Target, a DUF2004 domain-containing protein from Acinetobacter: MKILETEVGILEFNYGWTKPISIDIDFQSFEINLVFEAFDGELVSDQQLNNYKLFKQEQSKYEGSILRLINEYILKESIQNKKFTPTSLVFKRDGSFGLLCDCDWDIDQGVVVILSPNEMVKNQDYFL

Starting binder, a nanobody (VHH): EVQLVESGGGTVQPGGSLRLSCEVSGTNFRPIRWGWDRQAPGKQRELVATISGAGVTFYADSVKGRFAISRDKDKNTVYLEMNNLKPEDTAVYYCDVVWRITGSRDFYYSWGQGTQVTVSS

Structure prediction before any mutation:
Amino acid sequence: MKILETEVGILEFNYGWTKPISIDIDFQSFEINLVFEAFDGELVSDQQLNNYKLFKQEQSKYEGSILRLINEYILKESIQNKKFTPTSLVFKRDGSFGLLCDCDWDIDQGVVVILSPNEMVKNQDYFL
Amino acid sequence: EVQLVESGGGTVQPGGSLRLSCEVSGTNFRPIRWGWDRQAPGKQRELVATISGAGVTFYADSVKGRFAISRDKDKNTVYLEMNNLKPEDTAVYYCDVVWRITGSRDFYYSWGQGTQVTVSS
């Protein structure tokens, strides 16, 4: 088991550097997986750490944006079965980050709420 | 299990060109994104370029305009065309892939053993 001590906590390597975190969406708390994209032998980059620190600093604002973006997507796509579950917050090596969610309307791919560089909702394969 | 095999490295003069290839193989996997990283001696690994299944590309600033990433869907192969090579491009280049097990939403990262690129006069 590989462990990395960082300014944002102790991370465990499991297909990227990971730890559990909590977020609140629509008055519900979710325990999700924080993921810093990395291959074995890589560390977490300063850009990835700074992006997560920005997320933490503005977490309530990002949580509000996530809810708004998902609701707009559901309305635009006329989705009837609206259940979604946040699973992972992913910070990629290219500087982007987004929230992965399971959802009942796309059980194969789920969705991602991309928060940076541009806010949008897409199937997860677009982002990963 | 996913395997990546890089080829196409070598030694060239400054201003020269090389084309790297990476064949991705495995069972019960669906690749989502292909990429190239590099690592020079004594330096940290750095992202060079990526391409998604939808054709969306990313390039590090240090290689924009000189390198081009592409893929061949029929062969499950990704390429990196490197033009106007400079001594600072000298590194081991690694192919990487983001993939899913068929029928699962879990995702994984894999990389190859690397291929050496040397740019020297």

The target site combines acidic residues (Glu37, Asp102, Asp125), a basic pair (Lys92, Arg93) and aromatic or aliphatic side chains (Tyr15, Phe39, Tyr126, Leu128). Numbering runs sequentially along each chain and follows no antibody scheme. Every structure here is predicted, and every outcome is inferred from those predictions without measurement. Each step substitutes binder residues in the current lead, initially the starting design, and is compared with it.

## Step 1: positions 107 and 109

With tyrosine in place of Phe107 and glycine in place of Tyr109, both in CDR3, the design ranks better and becomes the current lead. Residue 107 stays against target Leu128 but leaves Leu100. Tyr109 lies against target Tyr15, Glu37 and Phe39, whereas glycine only grazes the two rings. These reduced contacts do not explain the gain, and neither substitution can be credited alone.

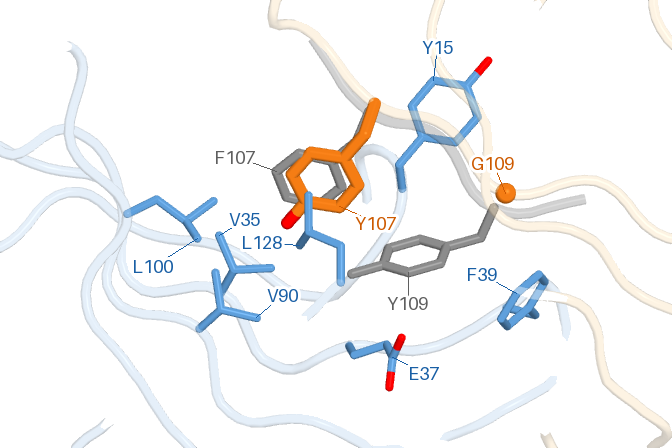
Tyrosine in place of Phe107 and glycine in place of Tyr109 near target Tyr15, Phe39 and Leu128, with old side chains gray, new ones orange and target residues blue. Throughout, dashed lines are the polar contacts of just the one model drawn; the text follows the consensus of the predictions, so the two can differ.

## Step 2: position 108

Valine in place of Tyr108 in CDR3 ranks about the same and is not kept. Either side chain meets target Tyr15, and binder Val98 gains contact with target Phe39. A ring at 108 appears dispensable.

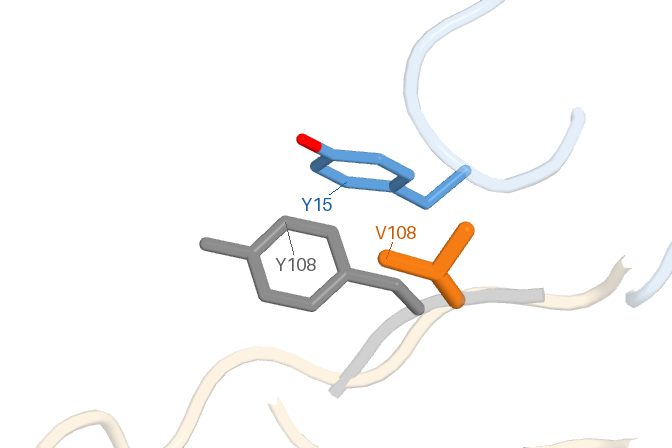
Valine in place of Tyr108, beside target Tyr15.

## Step 3: positions 100 and 105

Predicted affinity falls sharply with methionine in place of both Arg100 and Arg105 in CDR3. In the current lead, Arg100 forms a salt bridge with target Asp125 and a hydrogen bond with Gln124. Arg105 pairs with target Asp102 and hydrogen-bonds to the Ile107 backbone. The variant has no reliable pose, plausibly because uncharged methionine cannot supply these interactions.

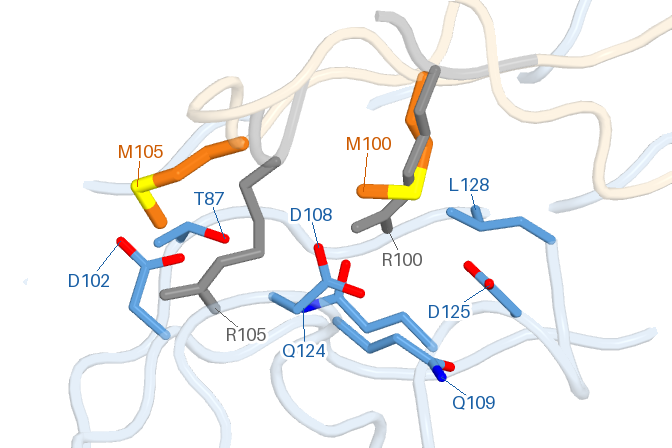
Methionine in place of Arg100 and Arg105, overlaid on the earlier pose near target Asp102, Gln124 and Asp125.

## Step 4: position 33

Valine in place of Arg33 in CDR1 is computed to be strongly unfavorable. The arginine forms a salt bridge with target Glu37 and rests against Leu128, despite the positive Lys92 and Arg93 nearby. The variant cannot be placed confidently, and short, neutral valine probably lacks the needed reach and charge.

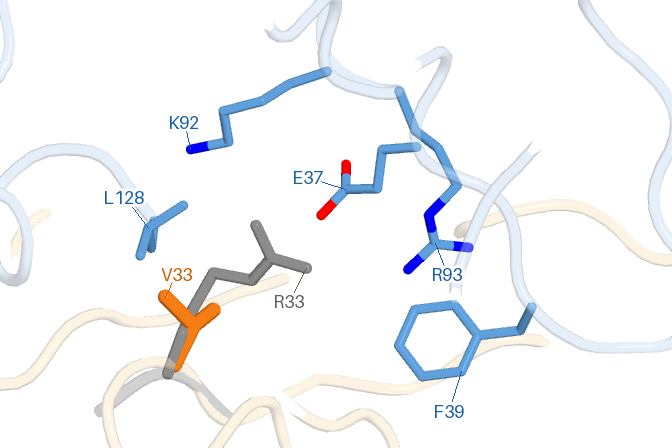
Valine in place of Arg33, overlaid on the earlier pose near target Glu37, Lys92, Arg93 and Leu128.

## Step 5: positions 108 and 109

Threonine in place of Tyr108 and leucine in place of Gly109 leave predicted affinity essentially unchanged, so the current lead stands. Threonine keeps the contact with target Tyr15, while leucine reaches Glu37 and sits more fully against Phe39. Refilling position 109 brings no evident benefit, although the two effects could cancel.

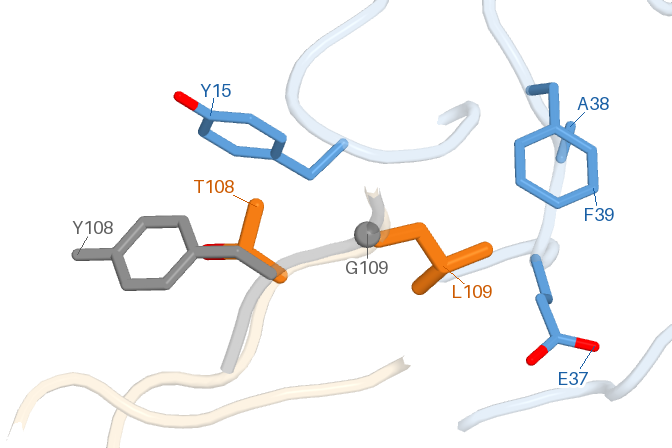
Threonine in place of Tyr108 and leucine in place of Gly109, near target Tyr15, Glu37 and Phe39.

## Step 6: position 100

Glutamine in place of Arg100 ranks far worse. No dependable pose emerges. Glutamine can donate hydrogen bonds but cannot form the salt bridge with target Asp125, which suggests that charge matters here, consistent with step 3.

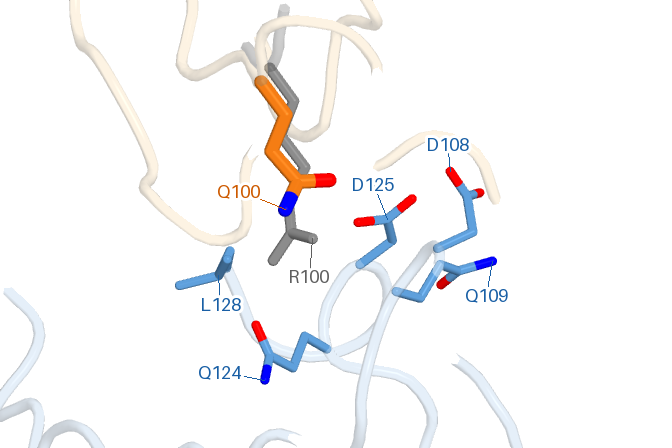
Glutamine in place of Arg100, overlaid on the earlier pose near target Gln124 and Asp125.

## Step 7: position 105

With proline in place of Arg105, predicted affinity falls steeply. The binder's placement becomes uncertain. Proline cannot reproduce the bonds to target Asp102 and the Ile107 backbone, but it also restricts the loop's shape, so either effect may be responsible.

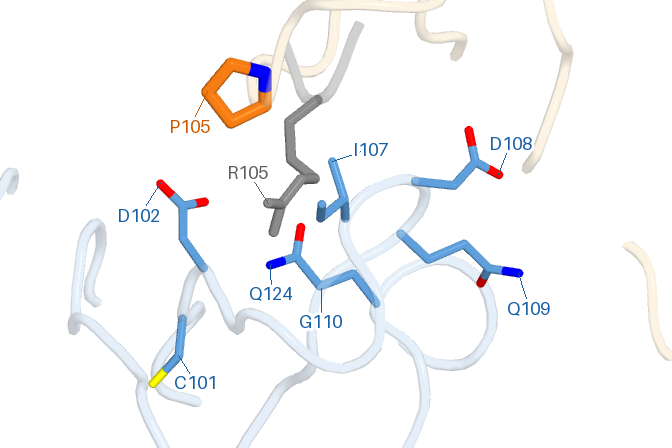
Proline in place of Arg105, overlaid on the earlier pose near target Asp102, Ile107 and Asp108.

## Step 8: positions 58 and 105

Asparagine in place of Phe58 in CDR2, together with serine in place of Arg105, is computed to be highly unfavorable. The pair removes a ring lying against target Asp94 and the charge facing Asp102, and yields no trustworthy pose. The loss fits a need for Arg105, but cannot be divided between the substitutions.

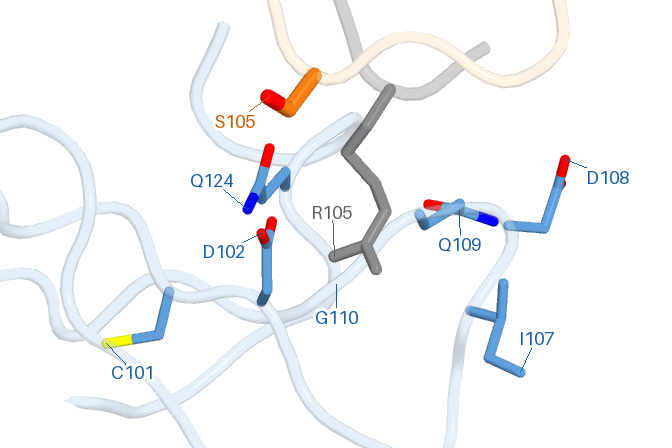
Serine in place of Arg105, overlaid on the earlier pose near target Asp102, Ile107 and Asp108.

## Step 9: positions 33 and 96

The design with lysine in place of Arg33 and glutamate in place of Asp96 in CDR3 ranks far worse. Lys33 still pairs with target Glu37 and touches Leu128, and Glu96 still pairs with target Arg93 and touches Phe39. The contacts leave the loss unexplained, but preserving both charges is evidently not enough.

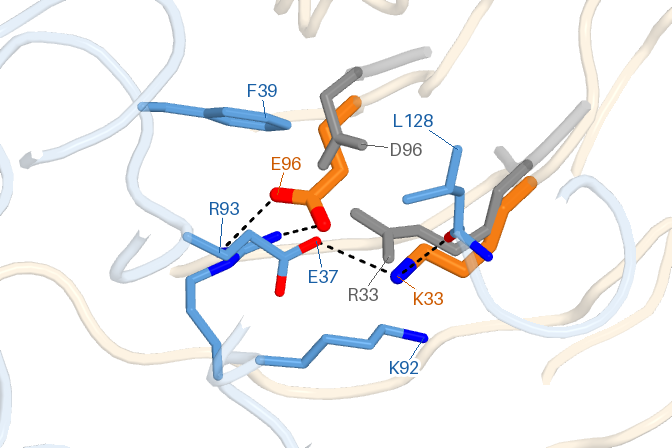
Lysine in place of Arg33 and glutamate in place of Asp96, near target Glu37, Phe39 and Arg93.

## Step 10: position 58

Lysine in place of Phe58 brings a large fall in predicted affinity. The pose shifts: residue 58 leaves target Asp94, hydrogen-bonds to the Tyr126 backbone and sits near Lys92. Binder Arg30 and Arg33 lose their salt bridges to target Asp125 and Glu37, respectively, although binder Arg100 gains one to Asp102. Loss of the ring and repulsion from Lys92 may both contribute.

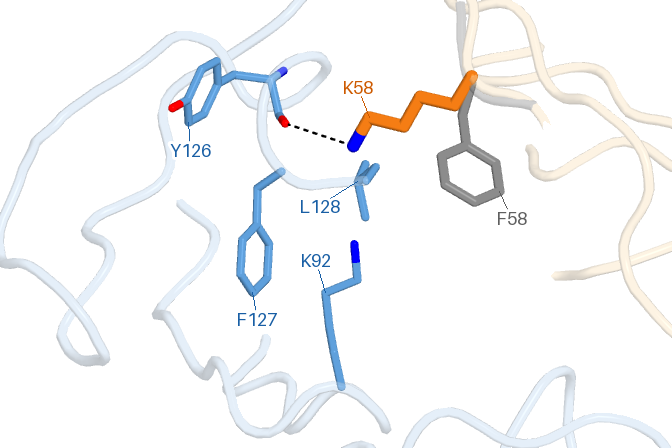
Lysine in place of Phe58 near target Lys92 and Tyr126, with the old binder overlaid on the new pose.

## Step 11: position 108

Phenylalanine in place of Tyr108 is computed to be favorable and joins the step 1 substitutions in the current lead. The ring stays against target Tyr15, which binder Ile101 and Asp106 now also touch, and binder Val98 meets target Phe39. Binder Arg100 loses its hydrogen bond to Gln124, and Arg105 loses some packing. A full ring without the hydroxyl may sit better against Tyr15, since smaller valine gives no gain despite also bringing the Val98 contact.

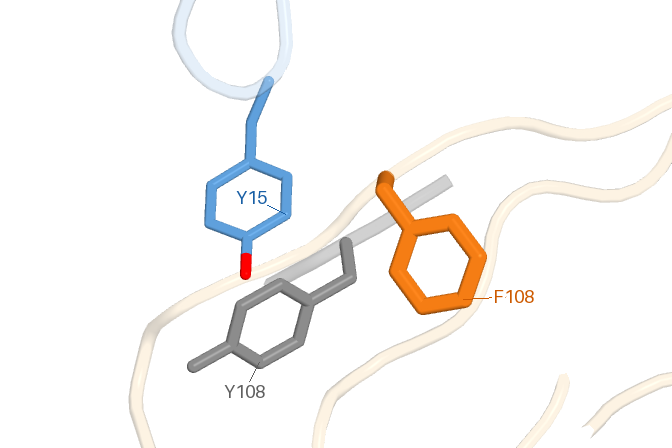
Phenylalanine in place of Tyr108, beside target Tyr15.

## Step 12: position 33

Glutamate in place of Arg33 ranks far worse. The complex has no credible pose. An acid might seem suited to target Lys92 and Arg93, but it would also face Glu37, probably turning a salt bridge into repulsion.

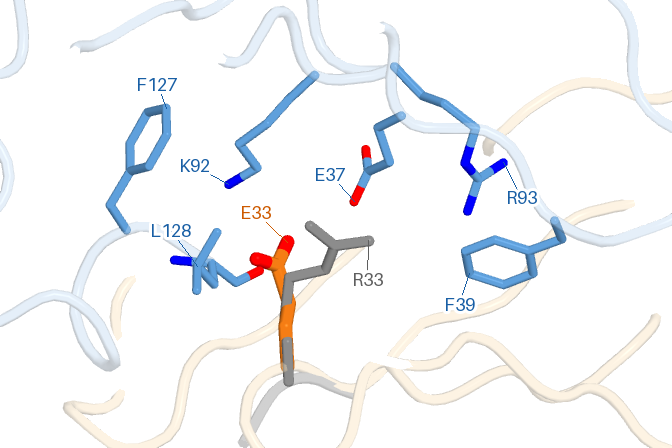
Glutamate in place of Arg33, overlaid on the earlier pose near target Glu37, Lys92 and Arg93.

## Step 13: position 33

Predicted affinity falls with serine in place of Arg33. The binder adopts a different pose, in which residue 33 leaves target Glu37 and Leu128 and only brushes Leu67. This suggests that the arginine helps set the binder's orientation.

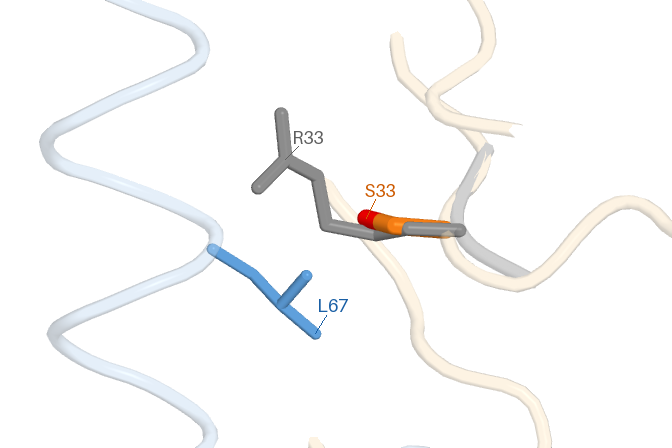
Serine in place of Arg33 near target Leu67, with the old binder overlaid on the new pose.

## Step 14: position 110

Arginine in place of Ser110 in CDR3 is computed to be very unfavorable. Serine makes only marginal contact with target Phe39, and the variant's pose is unresolved. A long, charged side chain may crowd this aromatic patch or disturb the loop, though the contacts establish neither.

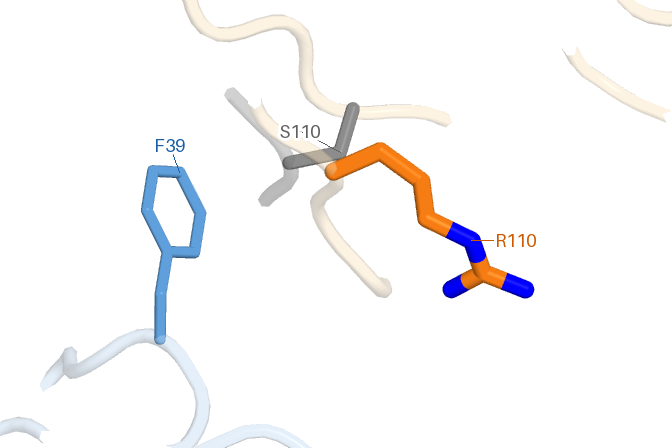
Arginine in place of Ser110, overlaid on the earlier pose near target Phe39.

## Step 15: position 52

With asparagine in place of Ser52 in CDR2, predicted affinity rises, and the substitution is kept. Serine scarcely reaches target Tyr126, whereas the longer asparagine hydrogen-bonds to its backbone, a likely source of the gain. Binder Arg105 also regains its packing against target Asp102 and Ile107, while binder Ile101 and Asp106 leave Tyr15.

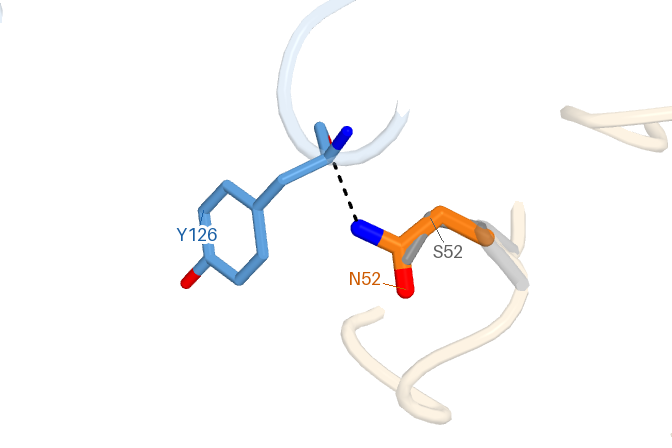
Asparagine in place of Ser52, beside target Tyr126.

## Final design

The best design comes from step 15: EVQLVESGGGTVQPGGSLRLSCEVSGTNFRPIRWGWDRQAPGKQRELVATINGAGVTFYADSVKGRFAISRDKDKNTVYLEMNNLKPEDTAVYYCDVVWRITGSRDYFGSWGQGTQVTVSS

It carries Asn52, Tyr107, Phe108 and Gly109, ranks far better than the starting design, and has a confidently predicted interface.

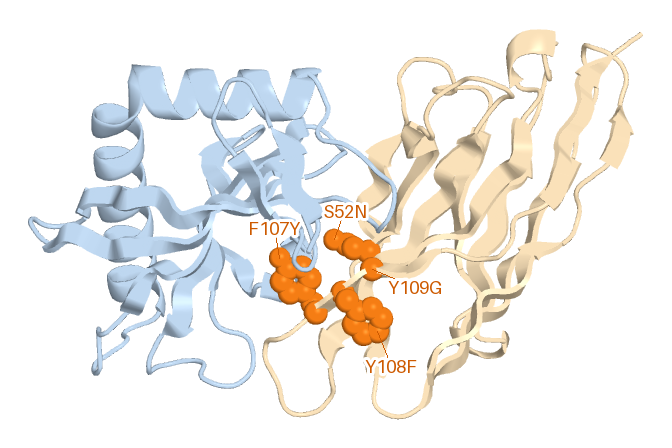
The final complex, with the target pale blue, the binder pale orange and side chains that differ from the start as orange spheres.

## What the predictions favor

The predictions favor binder arginines at 33, 100 and 105, facing target Glu37, Asp125 and Asp102, respectively. Every variant that replaces one ranks worse, although the evidence at 105 rests on proline and paired substitutions. Further modelled salt bridges, not tested individually, join binder Arg30 to target Asp125, and binder Asp37 and Asp96 to target Arg93.

Around these charges, the favored binder has phenylalanine at 108 against target Tyr15, phenylalanine at 58 against Asp94, and asparagine at 52 bonded to the Tyr126 backbone. Binder Tyr107 and Gly109 are favored as a pair.

The predictions argue against neutral replacements for the three arginines, an acid at 33, lysine at 58 and arginine at 110. They also disfavor Lys33 combined with Glu96, so side-chain shape appears to matter even where charge is preserved.